# Mutating a minibinder against a Rap1a/Tai family immunity protein

The starting design was an 80-residue minibinder that rested its first and third helices against the target, a Rap1a/Tai family immunity protein from Bradyrhizobium. All structures and binding outcomes here came from computation, and none was measured.

Target sequence: MLAHWGPAHAWNSASNLSGYCSTLIEELDKGVAPLSYRSVVCVTYFQGVGDALTKQAGANPASRCMADRYLNLDDLRHPRIFQEYLAKHPGRLDDVASDVIRDALEEACRQ

Starting binder sequence: SEEEEEEVMEEVRRRFLRAGARLRRMKRDGEDWEEAFDEILEEALDDGLELVEEEGKLSPAIARVMYRLHRHHLRKPLSA

Structure prediction before any mutation:
Amino acid sequence: MLAHWGPAHAWNSASNLSGYCSTLIEELDKGVAPLSYRSVVCVTYFQGVGDALTKQAGANPASRCMADRYLNLDDLRHPRIFQEYLAKHPGRLDDVASDVIRDALEEACRQ
Amino acid sequence: SEEEEEEVMEEVRRRFLRAGARLRRMKRDGEDWEEAFDEILEEALDDGLELVEEEGKLSPAIARVMYRLHRHHLRKPLSA
Repeated sequence: MLAHWGPAHAWNSASNLSGYCSTLIEELDKGVAPLSYRSVVCVTYFQGVGDALTKQAGANPASRCMADRYLNLDDLRHPRIFQEYLAKHPGRLDDVASDVIRDALEEACRQ
Repeated sequence: SEEEEEEVMEEVRRRFLRAGARLRRMKRDGEDWEEAFDEILEEALDDGLELVEEEGKLSPAIARVMYRLHRHHLRKPLSA
């Protein structure tokens, strides 16, 4: 259980997190160990959001779709959903990343 | 600060990469890397967690994320 990962990371803008996740995607595509600072921050952030969503899921089907609590390193589903959402909503770039991730997953789960 | 966290992460990263290199050498040399995999990676995690506790600049949870990422990355190529 990842209860905390430090105050410096909990308060990330969506823009910052997207950049960190781009580094993660690049390293995995190149077959490089994804241990850079930016890659680790991306994974840690999504694990925290996933843990929170799992705790809140209950019996609601939409909430359960959103509650995939672990980043899947084989397909990077959650970071890709997040980045696609930001591309459609550039006005959200300065918003708190966890709020944007929640909205992005909710949108994806309705489709 | 972000700079201080990154410096400690670099030290933890080096320990994990060293463990990975050891496993790759074992595989190359025909040694039983599969039997040693968990032990070597857990030793590297223990060393990383000790460093994190000594420095106090990085959350142990982040070192555990690094362990999980590294373990995932290593298992695919080593198993191929």

On binder helix 1, Glu2, Glu6 and Met9 gathered around target Tyr37, Arg13 and Leu17 lay against target Leu35, and Glu5 hydrogen-bonded to target His9. On helix 3, Val65, Met66 and Leu69 covered a greasy patch formed by the target's Pro34, Val40, Val43 and Leu73. Binder Arg68, His72 and Lys76 added polar contacts with target Gln47 and Asp74.

Each round mutated the current lead, the best-ranked design up to that point, and was compared with it.

## Round 1: Glu5Ser/Met9Gln/Met66Arg

Glu5Ser/Met9Gln/Met66Arg greatly reduced predicted binding. The model could no longer place the binder reliably, leaving no new contacts to inspect. Both methionines had rested on target Val40, so polar replacements probably suited that surface poorly, although the loss cannot be assigned to any one mutation. The starting design remained the lead.

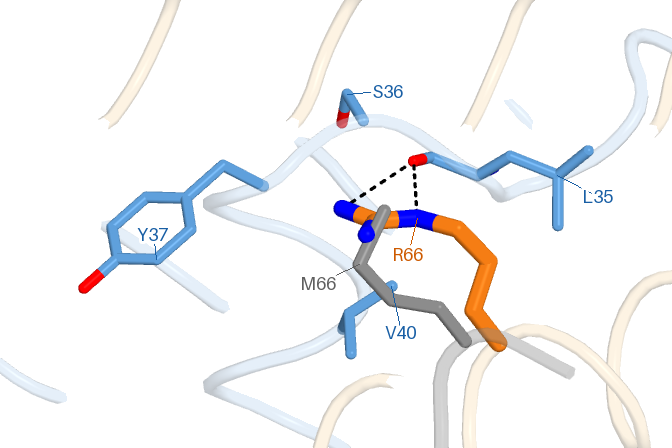
Met66Arg near target Leu35, Tyr37 and Val40, with the old side chain gray, the new one orange and target residues blue. Only one of the repeated predictions is pictured each time, with dashes for its possible hydrogen bonds; the text goes by what most predictions agree on, which may be fewer bonds.

## Round 2: Glu5Leu

Glu5Leu improved predicted binding and became the current lead. On helix 1, the hydrogen bond to target His9 gave way to a glancing contact with target Trp11, which hardly explains the gain. The binder also shifted, bringing its Ile62 onto target Val41 and its Val65 onto target Val40. The benefit may have come from this reseating.

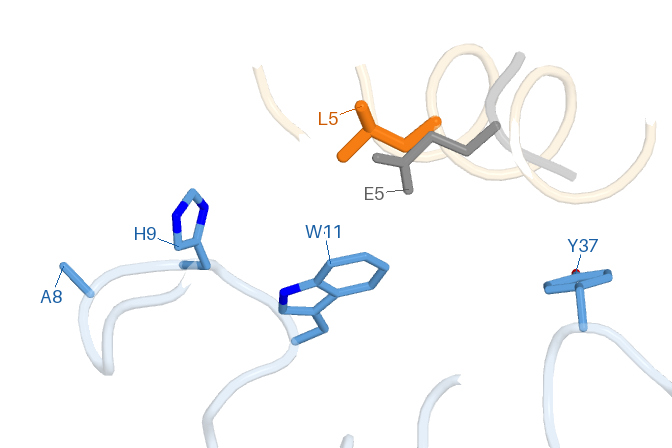
Glu5Leu near target His9, Trp11 and Tyr37.

## Round 3: Val65Ala

Val65Ala ranked lower and was discarded. From helix 3, the valine had spanned the target's Val40, Val43 and Thr44, whereas alanine fell short of Val40. Binder Leu69 picked up that contact, but trimming the valine probably still left the hydrophobic surface less well covered.

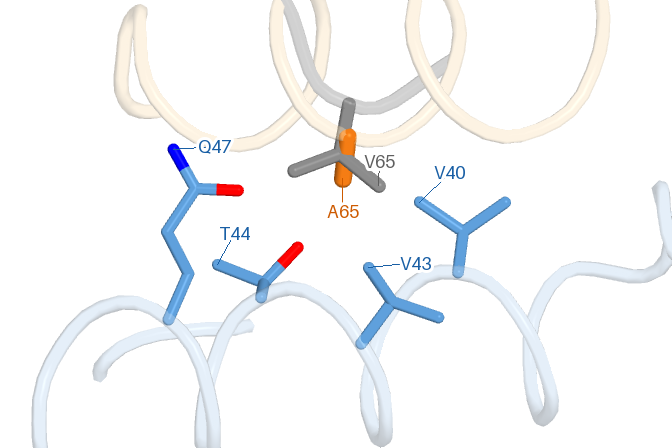
Val65Ala facing target Val40, Val43 and Thr44.

## Round 4: Lys57Gln/Arg68Leu/Lys76Tyr

With Lys57Gln/Arg68Leu/Lys76Tyr, computed binding went down sharply, and the lead stood. Binder position 68, on helix 3, traded a hydrogen bond to target Gln47 for packing against target Leu73. Positions 57 and 76 had little contact before or after. The binder moved and its Ile62 left target Val41, but which mutation was responsible is unclear.

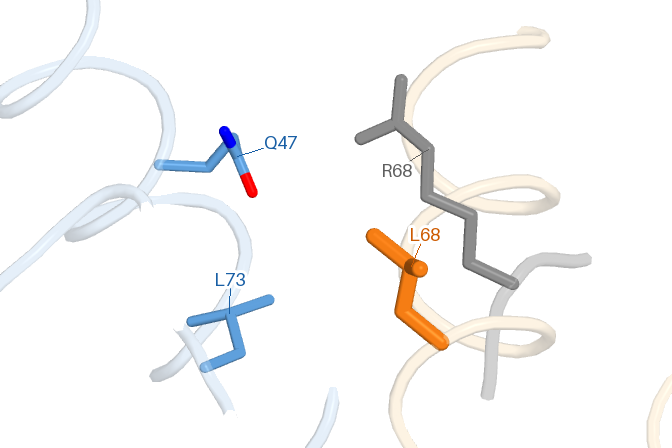
Arg68Leu beside target Gln47 and Leu73.

## Round 5: Ala61Arg/Val65Leu/His73Asp

Ala61Arg/Val65Leu/His73Asp ranked worse, so none of these helix 3 mutations was kept. Despite its greater size, binder Leu65 packed only on target Val43, giving up Val40 and Thr44 as the pose moved. Binder Arg61 merely brushed target Gln47, and Asp73 retained the histidine's contacts with target Ala33 and Pro34. A poorer fit at position 65 is plausible, though it was not tested alone.

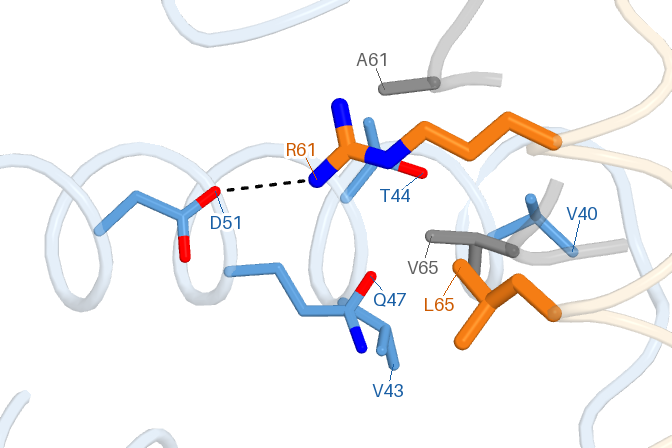
Val65Leu and Ala61Arg near target Val40, Val43, Thr44 and Gln47.

## Round 6: Leu69Ala

Leu69Ala reduced predicted binding drastically and was rejected. The leucine had projected from helix 3 onto target Leu73, and without it no dependable pose emerged. So large an effect from one truncation suggests that this position filled an important hydrophobic space between the proteins.

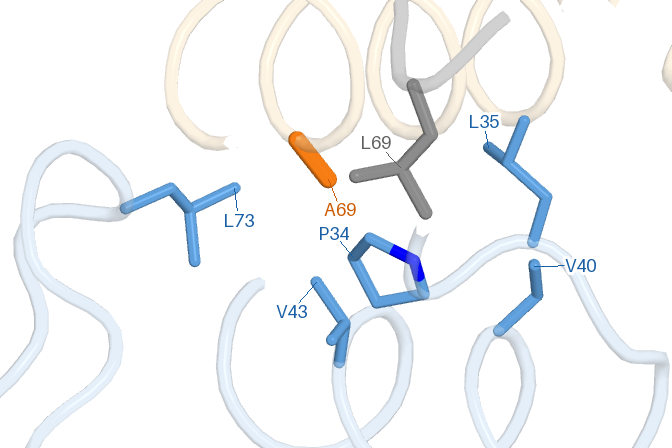
Leu69Ala among target Pro34, Val40, Val43 and Leu73.

## Round 7: Met9Phe/His72Asn

Computed binding went up with Met9Phe/His72Asn, and the pair entered the lead. Where the methionine had touched target Tyr37 and Val41, the phenylalanine lay across Ser36, Tyr37 and Val40. A broad, rigid ring may cover this junction of loop and helix better than a flexible chain. Binder Asn72 kept the hydrogen bond to target Asp74 but stopped packing on target Leu73, which binder Arg68 now reached. This round alone could not divide the credit.

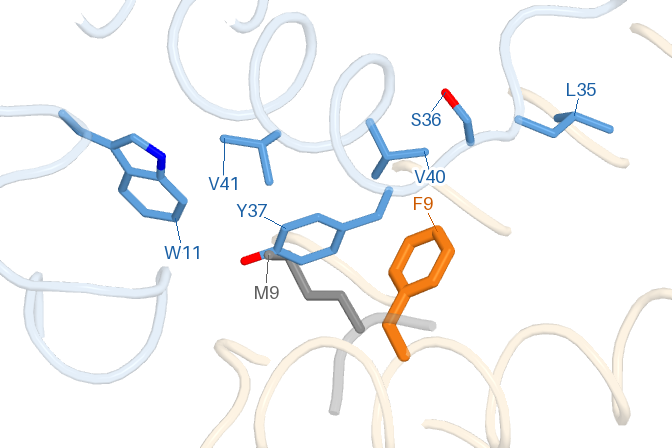
Met9Phe against target Ser36, Tyr37, Val40 and Val41.

## Round 8: Arg13Lys

Arg13Lys ranked lower, leaving the lead as it was. The lysine preserved the charge and packed on target Leu35, which the arginine had only grazed. Further along helix 1, however, binder Glu2 lost its hydrogen bond to target Tyr20, and both Glu2 and Glu6 came off target Tyr37. Those distant losses may have outweighed the local gain.

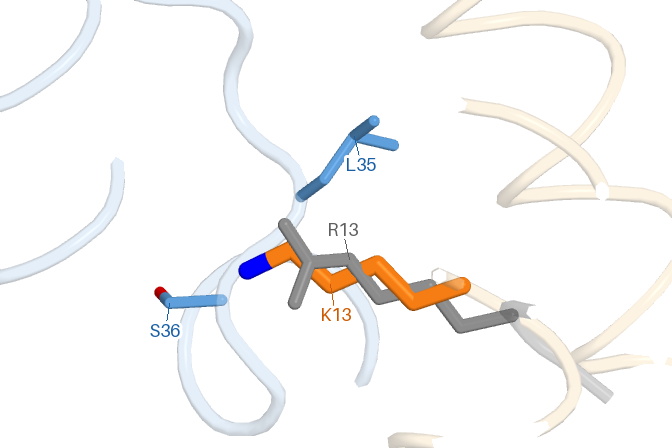
Arg13Lys next to target Leu35 and Ser36.

## Round 9: Phe9Leu/Leu69Ile/Asn72Gln

Predicted binding was much reduced by Phe9Leu/Leu69Ile/Asn72Gln, and the variant was dropped. Binder Leu9 held target Tyr37 but missed Ser36 and Val40, while Gln72 exchanged the hydrogen bond to target Asp74 for packing on target Leu73. Binder Ile69 pressed more firmly than leucine on target Pro34, Leu35 and Val43. Each mutation preserved general chemistry, so side-chain shape and length probably mattered.

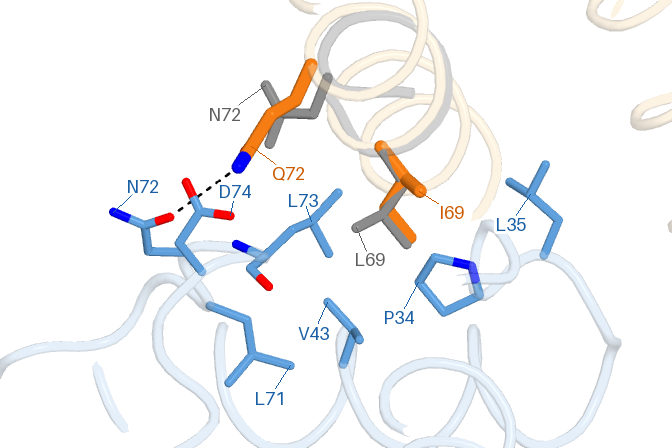
Leu69Ile and Asn72Gln near target Pro34, Val43, Leu73 and Asp74.

## Round 10: Glu2Phe/Arg13Gly

Glu2Phe/Arg13Gly ranked far worse and was not carried forward. Neither new residue held a lasting contact, so the glutamate's hydrogen bond to target Tyr20 and its packing on Tyr37 disappeared, and the pose shifted. Phenylalanine cannot replace a carboxylate as a hydrogen-bond acceptor, and glycine tends to destabilize helices. Either could have loosened helix 1.

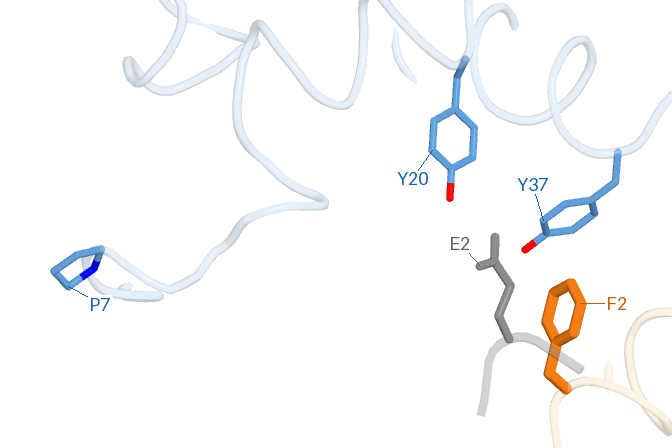
Glu2Phe near target Tyr20 and Tyr37.

## Round 11: Lys57Tyr/Ile62Val/Leu69Tyr

Computed binding fell steeply with Lys57Tyr/Ile62Val/Leu69Tyr, and the lead was retained. Binder Tyr57, in a loop, found no stable partner, and Val62 kept only target Thr44. Binder Tyr69 reached target Pro34 and Leu76 in an altered pose, with binder Val65 pulled off target Val40. The tyrosine's hydroxyl may have been awkward in these nonpolar surroundings, but its effect was not isolated.

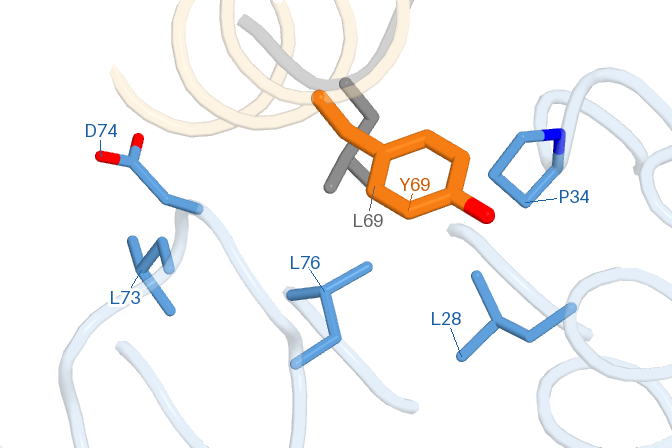
Leu69Tyr near target Pro34, Leu73 and Leu76, with the old binder laid onto the new pose.

## Round 12: Phe9Met/Ile62Arg/Asn72His

Phe9Met/Ile62Arg/Asn72His ranked worse and was set aside. Binder Met9 packed only on target Tyr37. Binder Arg62 hydrogen-bonded to that tyrosine but gave up the isoleucine's contacts with target Val40 and Val41, while His72 kept the bond to target Asp74 and added packing. The new contacts apparently did not repay the lost cover over the valines.

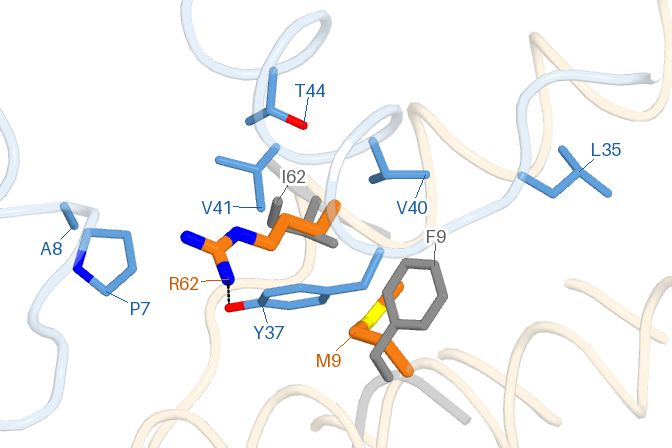
Ile62Arg and Phe9Met around target Tyr37, Val40, Val41 and Thr44.

## Round 13: Leu69Phe

Leu69Phe left predicted binding essentially unchanged, so the lead kept its leucine. The ring packed on the target's Pro34, Val43 and Leu73, which the leucine had touched only lightly. The site evidently had room for a larger nonpolar group, although closer contact brought no clear advantage.

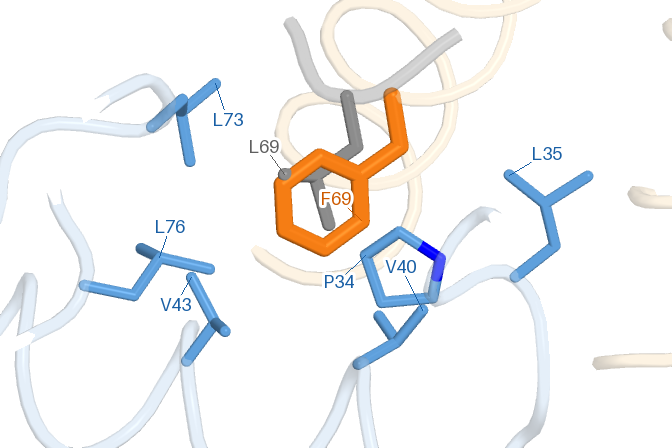
Leu69Phe among target Pro34, Val43 and Leu73.

## Round 14: Ile62Val

Ile62Val ranked about level with the lead and was not adopted. The shorter side chain stayed on target Thr44 while letting go of Val40 and Val41, so those contacts seem to have been dispensable here. This also suggests that the same mutation was not the main problem in round 11, and that losing these contacts did not by itself explain round 12.

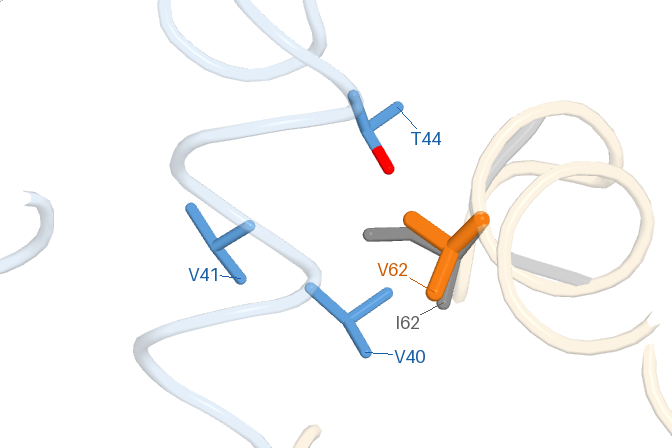
Ile62Val beside target Val40, Val41 and Thr44.

## Round 15: Phe9Met

Phe9Met alone sent computed binding far down, and phenylalanine stayed. Methionine still reached target Tyr37 and Val40 but lost Ser36. On helix 3, binder Val65 left target Val40 and Arg68 lost its bond to target Gln47. This reversal isolated the value of the ring introduced in round 7, which may have helped seat both helices. The contacts do not show why the same reversal cost less with its partners in round 12.

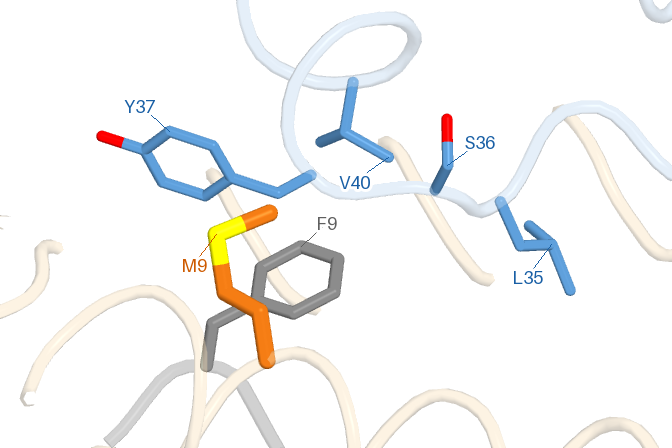
Phe9Met against target Ser36, Tyr37 and Val40.

## Round 16: Glu6Phe/Phe9Val/Ala61Leu

Glu6Phe/Phe9Val/Ala61Leu ranked much lower and was abandoned. Binder Phe6 packed on target Tyr37 as the glutamate had, and Val9 kept Tyr37 and Val40 but missed Ser36. Binder Leu61 settled onto target Thr44 while Ile62 came off it. Given round 15, removing the ring at position 9 was a likely contributor, and a ring one turn away did not rescue the design.

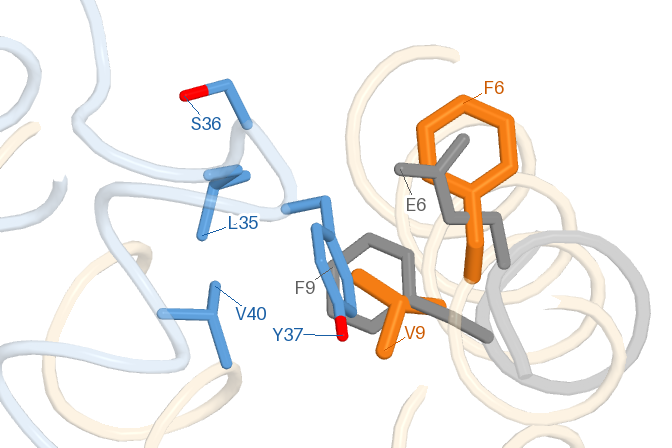
Phe9Val and Glu6Phe near target Ser36, Tyr37 and Val40.

## Round 17: Leu69Trp/His70Trp

Leu69Trp/His70Trp strongly reduced predicted binding, so the lead stayed in place. Binder Trp69 lay against the target loop at Ala33, Pro34 and Leu35, and Trp70 inherited the histidine's contact with Leu35. The pose changed, with binder Met66 leaving target Val40 and binder His73 leaving the loop. Adjacent tryptophans may have been too bulky for helix 3 to sit properly.

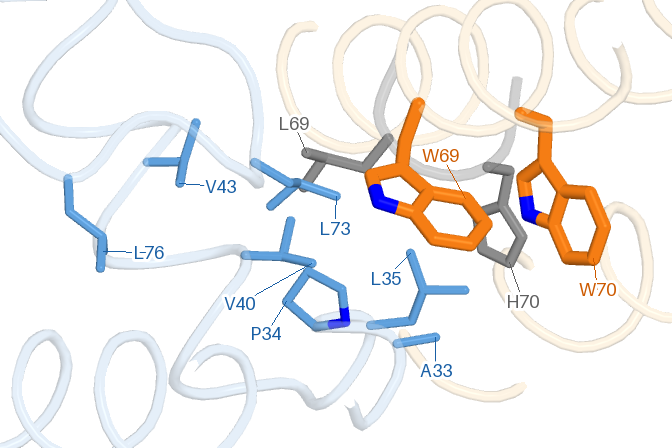
Leu69Trp and His70Trp by target Ala33, Pro34 and Leu35.

## Round 18: Leu69Val

Computed binding went down with Leu69Val, which was not kept. Valine packed on target Pro34 and Val43, but the binder shifted and its Glu2 and Glu6 lost their hold around target Tyr37. Alongside the alanine and phenylalanine results, this suggests that position 69 needed at least leucine's reach.

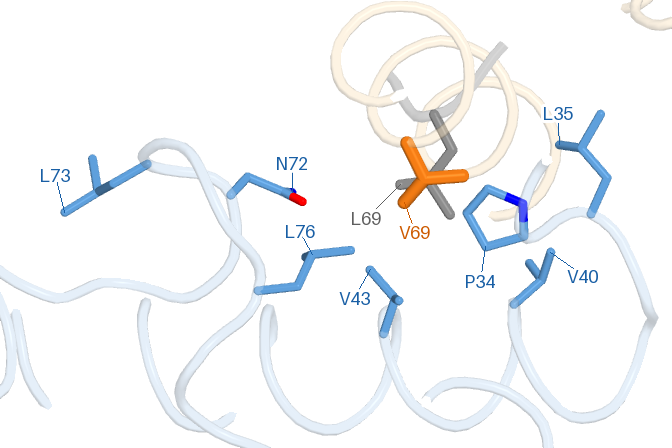
Leu69Val near target Pro34, Val43 and Leu73.

## Round 19: Leu5Glu/Arg68Phe/Pro77Lys

Leu5Glu/Arg68Phe/Pro77Lys ranked higher and became the lead. The restored binder Glu5 now hydrogen-bonded to and packed on target Tyr37, which leucine had barely reached; its original partner had been target His9. Binder Phe68 gave up the bond to target Gln47 but kept packing on target Leu73, a natural match for a nonpolar ring. Position 77 had no lasting target contact as proline or lysine. No variant separated these effects.

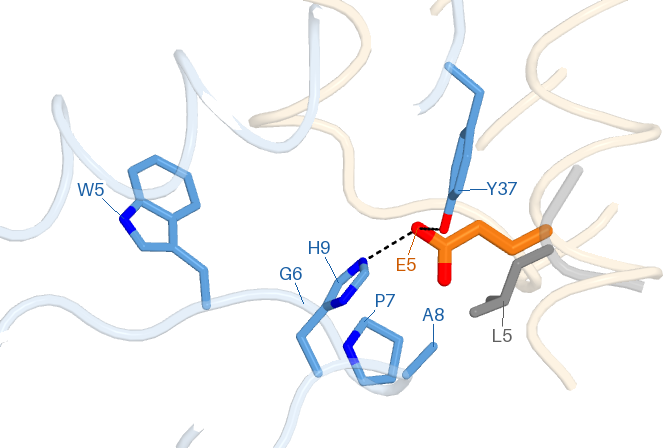
Leu5Glu near target Trp5, His9 and Tyr37.

## The final design

The round 19 design was the best overall, ranking far above the start with a confidently predicted interface. Because position 5 had returned to glutamate, its net mutations were Met9Phe/Arg68Phe/His72Asn/Pro77Lys.

Final binder sequence: SEEEEEEVFEEVRRRFLRAGARLRRMKRDGEDWEEAFDEILEEALDDGLELVEEEGKLSPAIARVMYFLHRNHLRKKLSA

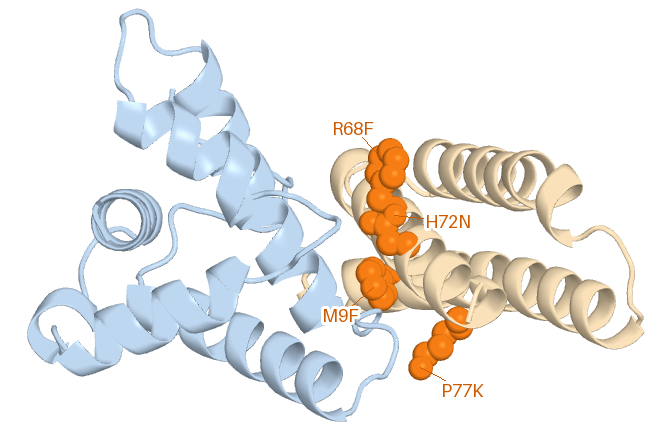
The final complex, with the target pale blue, the binder pale orange and side chains that differ from the start as orange spheres.

## What this target wants from a binder

The predictions favored nonpolar cover over the target's Val40, Val43 and neighboring loops. The clearest preferences in the binder were an aromatic ring at position 9 across target Leu35 to Val40, a compact valine at 65, and leucine or phenylalanine at 69. Met66 and Phe68 completed this surface in the final model, while position 62 accepted isoleucine or valine.

Around that patch, the favored design placed polar groups next to specific partners. Binder Glu2 bonded to target Tyr20, Glu5 to target Tyr37, Arg13 to the backbone of target Leu35, and Asn72 and Lys76 to target Asp74. Of these, only Arg13 was changed alone in a late lead, where it ranked above lysine. The preference at position 5 appeared to depend on the rest of the design.

The predictions argued against shrinking binder positions 65 or 69 and against removing the ring at 9. Less certainly, since the mutations came in groups, they disfavored polar residues over target Val40 and paired tryptophans beside target Leu35. Closer local packing often accompanied a lower rank, so a mutation is best judged by how both helices sit afterward.